Shaping a nanobody against a Micrococcaceae glutaredoxin

The target is a glutaredoxin from Micrococcaceae: MALEVTVHTKDACGECVKTKNALNLRQVPHQTIHVADDQVEKIEQLRDIAEQMGVGATMPFVQVIDTTTGEAEQWFGHRPDKIVEHITTKRSRKQS

The starting nanobody is: EVQLVESGGGLVQAGGSLRLSCVASGITEGRLVDAWYRQPPGNERDWVATILGFLKVYADSVKGRFTVSRDNAKNTLYLQMNSLEPEDTATYYCWDYKRKIWGQGTLVTVSS

Modelled complex:
């Protein structure tokens, strides 16, 4: 089992809190990377990523990598459906 | 139409270094996610490294020896391979997560 989960957060972000709470409730280990308001280069990179994905750069930004297969997924916003599909489901299959 | 072309492979002695390149054509903007895979002779394709925005993630077998990087101005993904071992012998492929396309591969042979 080797899912690496990273949550990018910002200041005063209720959706970031919801995402981390959902991961913690499911006992999903994850790394948090806080993007401060003055980190202009990181903010601009996040906007570029969102634009290429065709979505808004609404935090949090979540990245998931399976380090055994290289399969990767990423999304913006609090997405309980994505957490289930790409994290919870994958953890269950690998444990069985 | 997007095409990925790997280069930089060759024959190298154990302990040596190589830098692989993957050039994307038909793309006018940066990639969201890029990865390197390798296929040893007679084996399945294995994941090597992935670059996701700020994050670089590596397979355990190459961690500390390989470095993935990207030059967006050239639409080029790089894999710097140091301290090469015979077990690194493989055809190396780049992968575009968004478009789900492979390059044609570049052969790396590491002799003992």
């Amino acid at each position: 089992m080797a899912l690496e989960v990273t949550v990018h957060t910002k200041d005063a972000c209720g959706e970031c809190v919801k995402t981390k709470n959902a991961l913690n409730l499911r006992q999903v280990p994850h790394q948090t990377i806080h993007v401060a308001d003055d980190q202009v280069e990181k903010i601009e990179q996040l906007r570029d990523i969102a634009e290429q994905m065709g979505v808004g750069a609404t935090m949090p930004f979540v990245q998931v990598i399976d380090t055994t297969t290289g399969e990767a997924e990423q999304w913006f916003g609090h997405r309980p459906d994505k957490i289930v599909e790409h994290i919870t489901t994958k953890r269950s299959r690998k444990q069985s | 139409e997007v095409q990925l072309v790997e280069s930089g492979g060759g024959l190298v002695q154990a302990g040596g270094s190589l830098r692989l390149s993957c050039v994307a054509s038909g793309i006018t903007e940066g990639r969201l996610v890029d990865a390197w895979y390798r296929q040893p002779p007679g084996n399945e394709r294995d994941w090597v490294a992935t670059i996701l925005g700020f994050l670089k993630v590596y397979a355990d077998s190459v961690k500390g020896r390989f470095t993935v990087s990207r030059d967006n101005a050239k639409n080029t993904l790089y894999l710097q391979m140091n301290s090469l071992e015979p077990e690194d012998t493989a055809t190396y492929y780049c992968w575009d997560y968004k478009r789900k396309i492979w390059g044609q591969g570049t052969l790396v042979t590491v002799s003992s």

Both chains are numbered sequentially, without an antibody numbering scheme. All the structures and binding effects described here come from computation rather than measurement.

The site spans a target helix carrying K42, Q45, L46, I49, Q52 and M53, and strands carrying H8, Q63, I65 and A72. Binder L32 in CDR1 and F54 in CDR2 lie against the helix, while L52 and V57 in CDR2 and Y97 in CDR3 meet the strands. Framework Y37 and W47 hold the target's T69 loop. Each variant is compared with the parent sequence, meaning the best design so far.

We begin with L32V, L52K, G53I and F54E, a combination predicted to be severely damaging. No reliable pose emerges, so the new contacts are unknown. Binder L52 and F54 had rested on target A72 and L46, among others, and putting charges against those nonpolar groups may be costly.

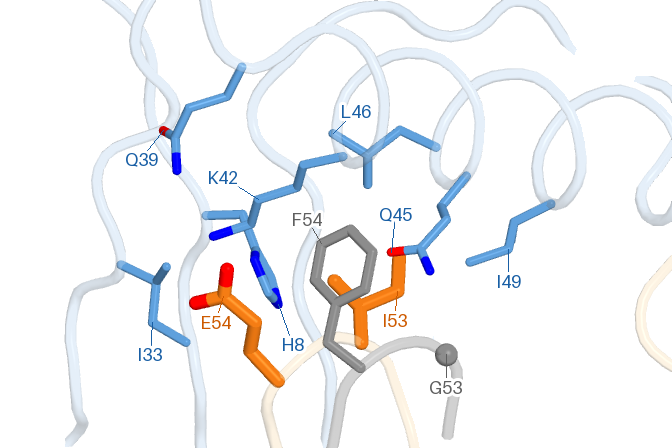
G53I and F54E near target H8, K42, L46 and I49, with old side chains gray, new ones orange and target residues blue. These views use one predicted model apiece and draw its polar contacts as dashes; the text goes by what most predictions agree on, which may be fewer bonds.

Pairing F54I with L55K is expected to hurt. Binder I54 keeps the ring's neighbors and adds target I49, while K55 turns a glancing contact with target T6 into a hydrogen bond. These contacts do not explain the setback.

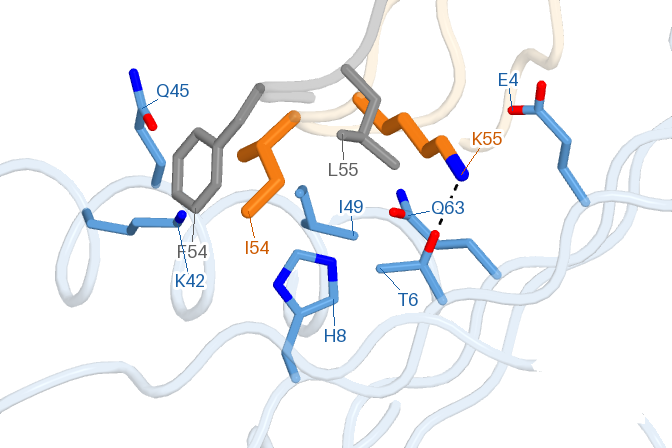
F54I and L55K with target T6, H8, Q45 and I49.

G30P with G53D is predicted to be tolerated, with no clear gain. Binder P30 settles against target Q52, and D53 meets target I49 and hydrogen-bonds to Q63 and Q74. However, binder L52 gives up its backbone bond to target Q63 and Y97 loses packing, so gains and losses may cancel.

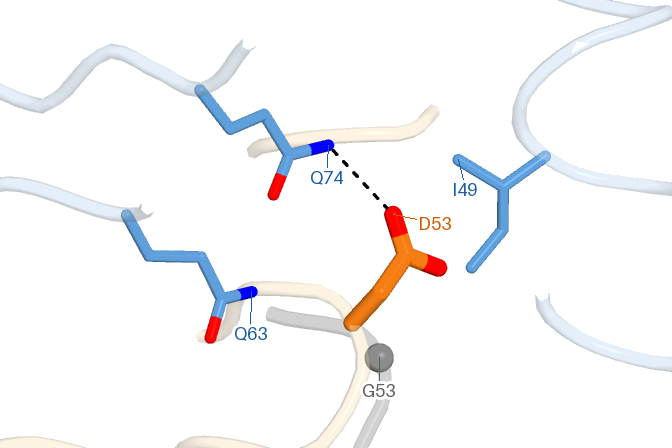
G53D with target I49, Q63 and Q74.

The next variant, L32W, L55W, V57Y and Y97V, is predicted to be damaging. Binder W55 and Y57 both engage target Q63, but W32 loses the leucine's hold on the helix, and V97 lacks the tyrosine's hydrogen bond to the target G70 backbone. Added bulk in CDR2 apparently cannot offset the looser CDR1 and CDR3.

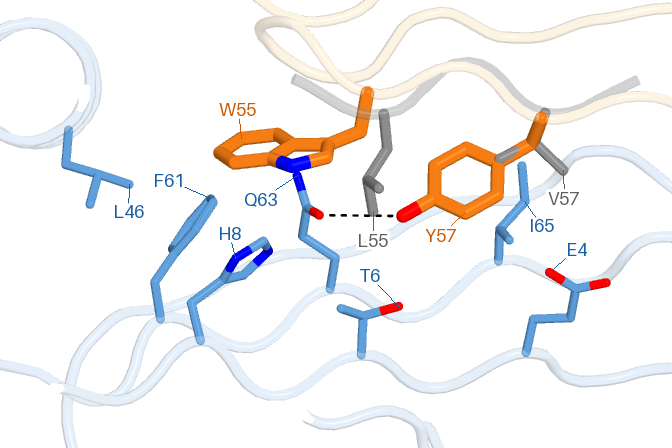
L55W and V57Y with target H8, F61, Q63 and I65.

Combining L52V, G53D, L55K and Y97Q is expected to help, and all four enter the parent sequence. Binder K55, where leucine made little contact, forms a salt bridge with target E4 and a hydrogen bond to target Q31. The smaller V52 only grazes the strands, and D53 takes over the backbone bond to target Q63. Binder Q97 bonds to the backbone of target A72 in place of G70, whose backbone now bonds to binder T50. Better polar pairing may contribute, but no substitution can be credited alone.

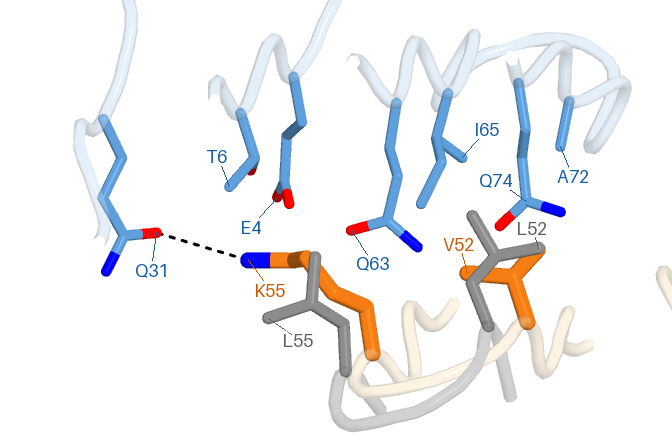
L55K and L52V with target E4, Q31, Q63 and A72.

R31L, F54I, K55L and V57A together are expected to hurt badly. Binder L55 cannot keep the salt bridge to target E4, and I54 merely brushes the helix where phenylalanine was well seated. A57 still meets target I65, and binder L31 makes no lasting contact. The losses at 54 and 55 seem the likeliest cause.

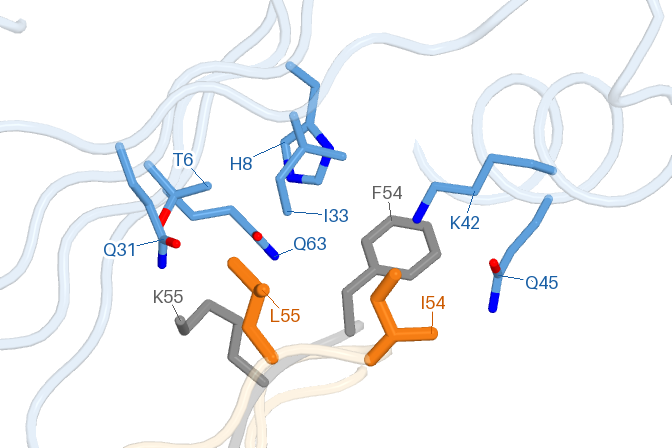
F54I and K55L with target T6, Q31, K42, Q45 and Q63.

L32H plus V57A is predicted to be advantageous, and both are carried forward. Binder H32 adds target I49 to the leucine's contacts with Q52 and M53; its polar ring may suit this mixed surface. A57 stays on target I65, now joined by binder T50, while V52 packs on target A72 and takes the backbone bond to Q63. A smaller residue at 57 may let CDR2 settle closer.

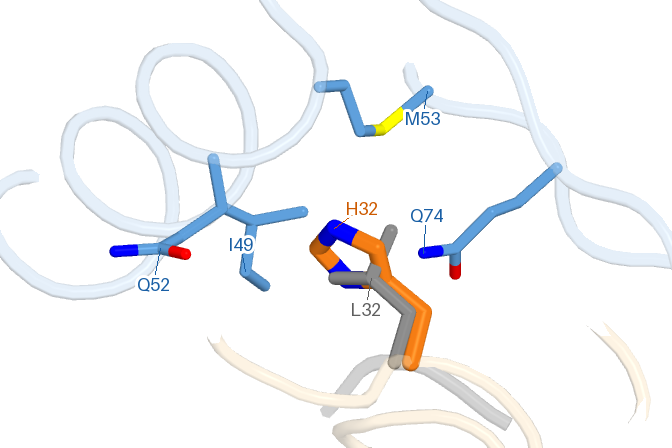
L32H with target I49, Q52 and M53.

With E29A and F54N, predicted binding is essentially unchanged, and the parent sequence stays. Binder position 29 has no stable contact either way. N54 trades broad packing, including target H8, I49 and F61, for a hydrogen bond to Q63. An aromatic ring is apparently dispensable here.

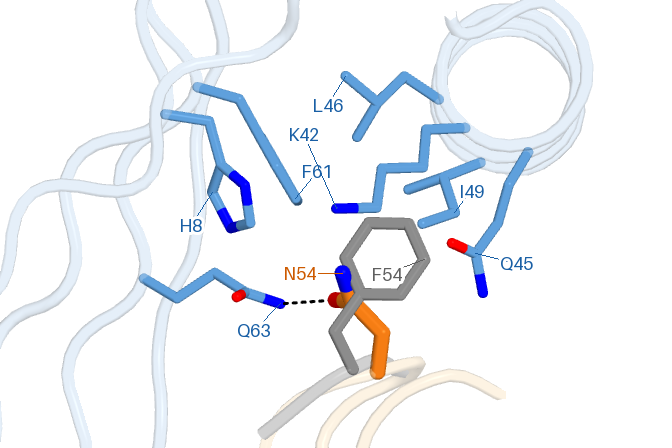
F54N with target H8, I49, F61 and Q63.

G30Q and K55V are predicted to be tolerated, without improvement. Binder Q30 stays off the target. In this parent, K55 packs against target E4 and hydrogen-bonds to T6; valine loses both interactions but still covers T6, Q63 and I65. That suggests packing can stand in for the charge.

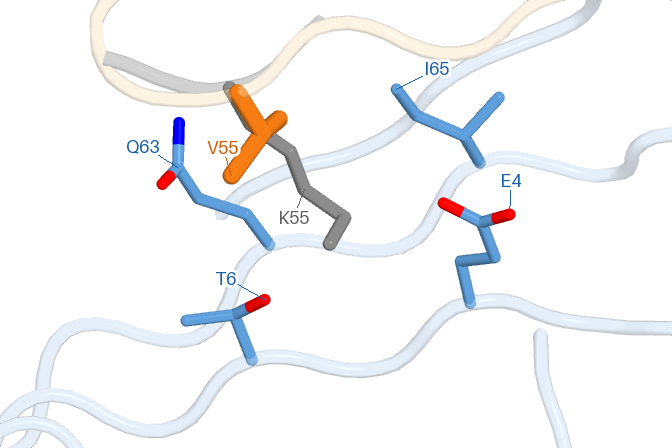
K55V with target E4, T6, Q63 and I65.

A variant carrying G30T, H32L and K55T is expected to hurt. Binder T30 gains a hydrogen bond to target Q52, and T55 one to Q63. Yet T55 leaves target E4 and T6, and L32 only skims the helix that histidine pressed against. The lost packing probably outweighs the new bonds.

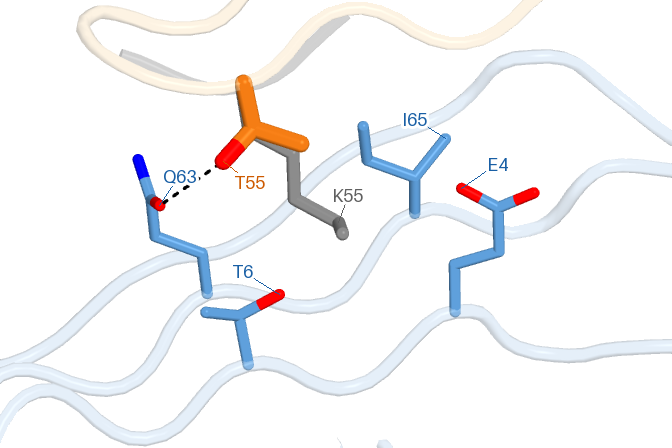
K55T with target E4, T6, Q63 and I65.

For T50S with A57Y, the prediction is heavy damage. Serine lacks threonine's methyl group, and binder position 50 loses its packing on target I65 and its bond to the G70 backbone. Y57 reaches target E4, while binder K55 loses that contact and its bond to T6, as though crowded out.

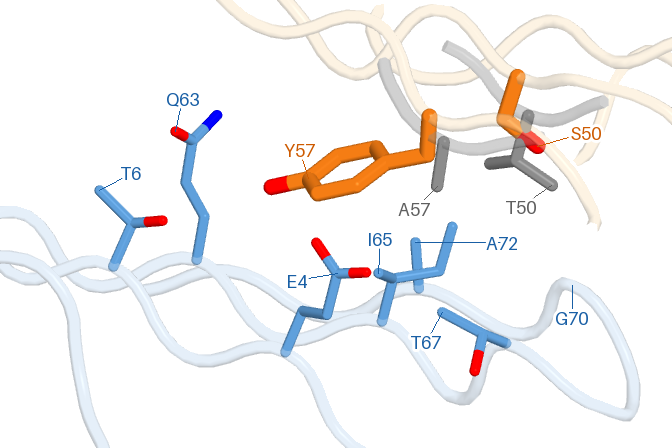
A57Y and T50S with target E4, T6, I65 and G70.

T50Y and V52I are predicted to be strongly damaging, and yield no trustworthy pose. Both substitutions enlarge binder residues that sat against target I65. Crowding, especially by tyrosine, is plausible, but there are no contacts to confirm it.

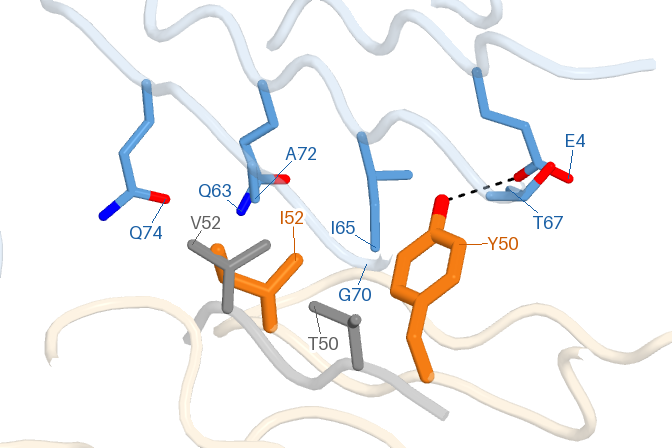
V52I and T50Y with target Q63, I65, G70 and A72.

Taken together, H32S, V52Y, K55L and Q97F are expected to hurt. Binder S32 no longer reaches the helix, and L55 loses target E4 and T6. Y52 keeps its backbone bond but shifts from target I65 toward E73. F97 packs on target E71 and A72, but without glutamine's hydrogen bond. The new aromatic contacts seem a poor exchange.

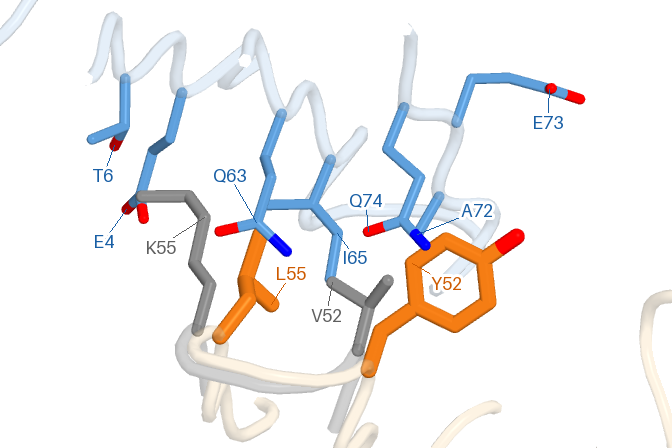
V52Y and K55L with target T6, Q63, I65 and E73.

G30L with D53R is predicted to be roughly neutral and is not kept. Binder L30 just grazes the helix. R53 loses aspartate's hydrogen bond to target Q74, but stays on I49 and takes the Q63 backbone bond from binder V52. Accepting a charge reversal suggests that position 53 needs no particular charge.

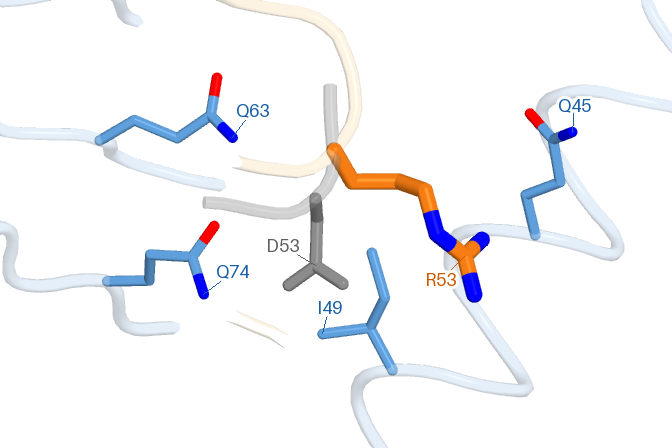
D53R with target I49, Q63 and Q74.

Next come G30I, T50R, D53Y and K56R, which are expected to hurt substantially. Binder R50 still bonds to the target G70 backbone but leaves I65, and Y53 touches target Q74 without a hydrogen bond. Binder I30 and R56 find no steady partner. Framework Y37 also loses its bond to target T69, perhaps because the long arginine at 50 disturbs that edge.

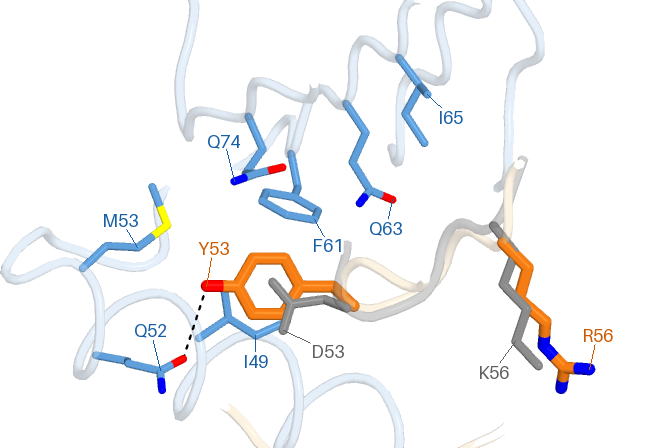
D53Y and K56R with target I49, Q63, I65 and Q74.

V33T, D34G and F54I are predicted to be advantageous, and join the parent sequence. Binder T33 touches target A72 more lightly than valine did, and position 34 stays out of contact. I54 keeps target H8, Q45, I49 and F61 but drops K42 and L46. The contacts do not explain the gain. F54I also appeared in two poorer variants, so its surroundings or the CDR1 changes may be what matters.

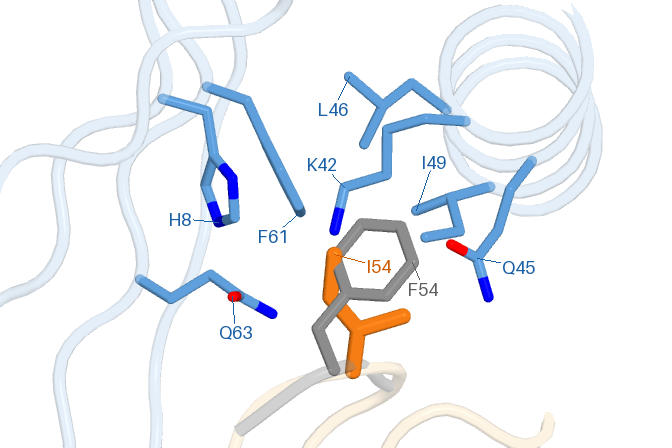
F54I with target H8, Q45, I49 and F61.

The combination of D53H, A57W and Q97K is predicted to be highly damaging. Binder K97 forms a salt bridge with target E73 but gives up the bond to the A72 backbone, and H53 loses the bond to target Q74. W57 stays on target I65, while binder V52 loses its packing on I65 and A72, possibly displaced by the large ring.

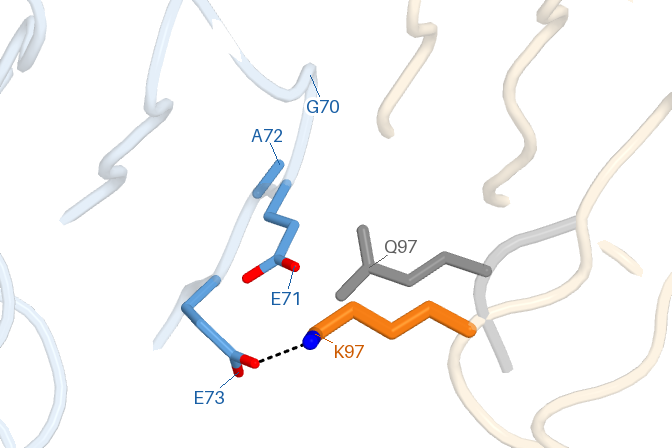
Q97K with target E71, A72 and E73.

The best design overall carries L32H, V33T, D34G, L52V, G53D, F54I, L55K, V57A and Y97Q. It has a confidently modelled interface and is predicted to bind far better than the starting nanobody.

Its sequence is: EVQLVESGGGLVQAGGSLRLSCVASGITEGRHTGAWYRQPPGNERDWVATIVDIKKAYADSVKGRFTVSRDNAKNTLYLQMNSLEPEDTATYYCWDQKRKIWGQGTLVTVSS

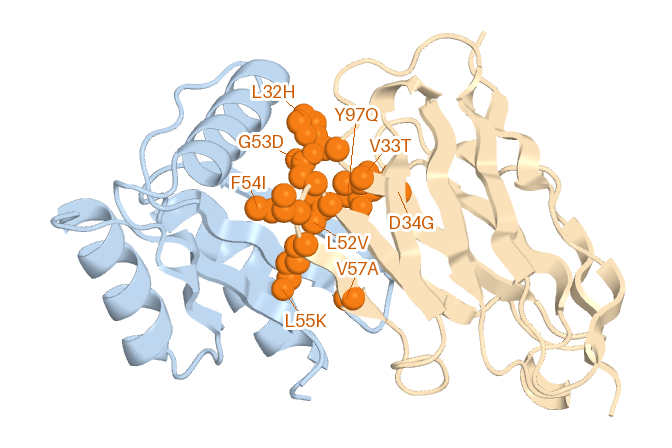
The final complex, with the target pale blue, the binder pale orange and side chains that differ from the start as orange spheres.

What this target wants, as far as the predictions go, is a compact CDR2 lying close against its strands. They favor binder T50, V52 and A57 around target I65, with hydrogen bonds from T50 to the G70 backbone and from the V52 backbone to Q63. Binder position 55 does well with lysine or valine covering target T6, Q63 and I65. Position 53 accepts aspartate or arginine against target I49. Position 54 fills the patch by target H8 and F61 with isoleucine or phenylalanine, although asparagine is tolerated.

Around that core, the predictions favor binder H32 against target Q52 and M53, Q97 bonded to the target A72 backbone, and framework Y37 and W47 retained on the target's T69 loop. They disfavor large aromatics at binder position 57, replacing T50, and losing the helix contact at 32, though each was tried only alongside other substitutions. A new hydrogen bond or salt bridge is not expected to help much when it costs the packing around it.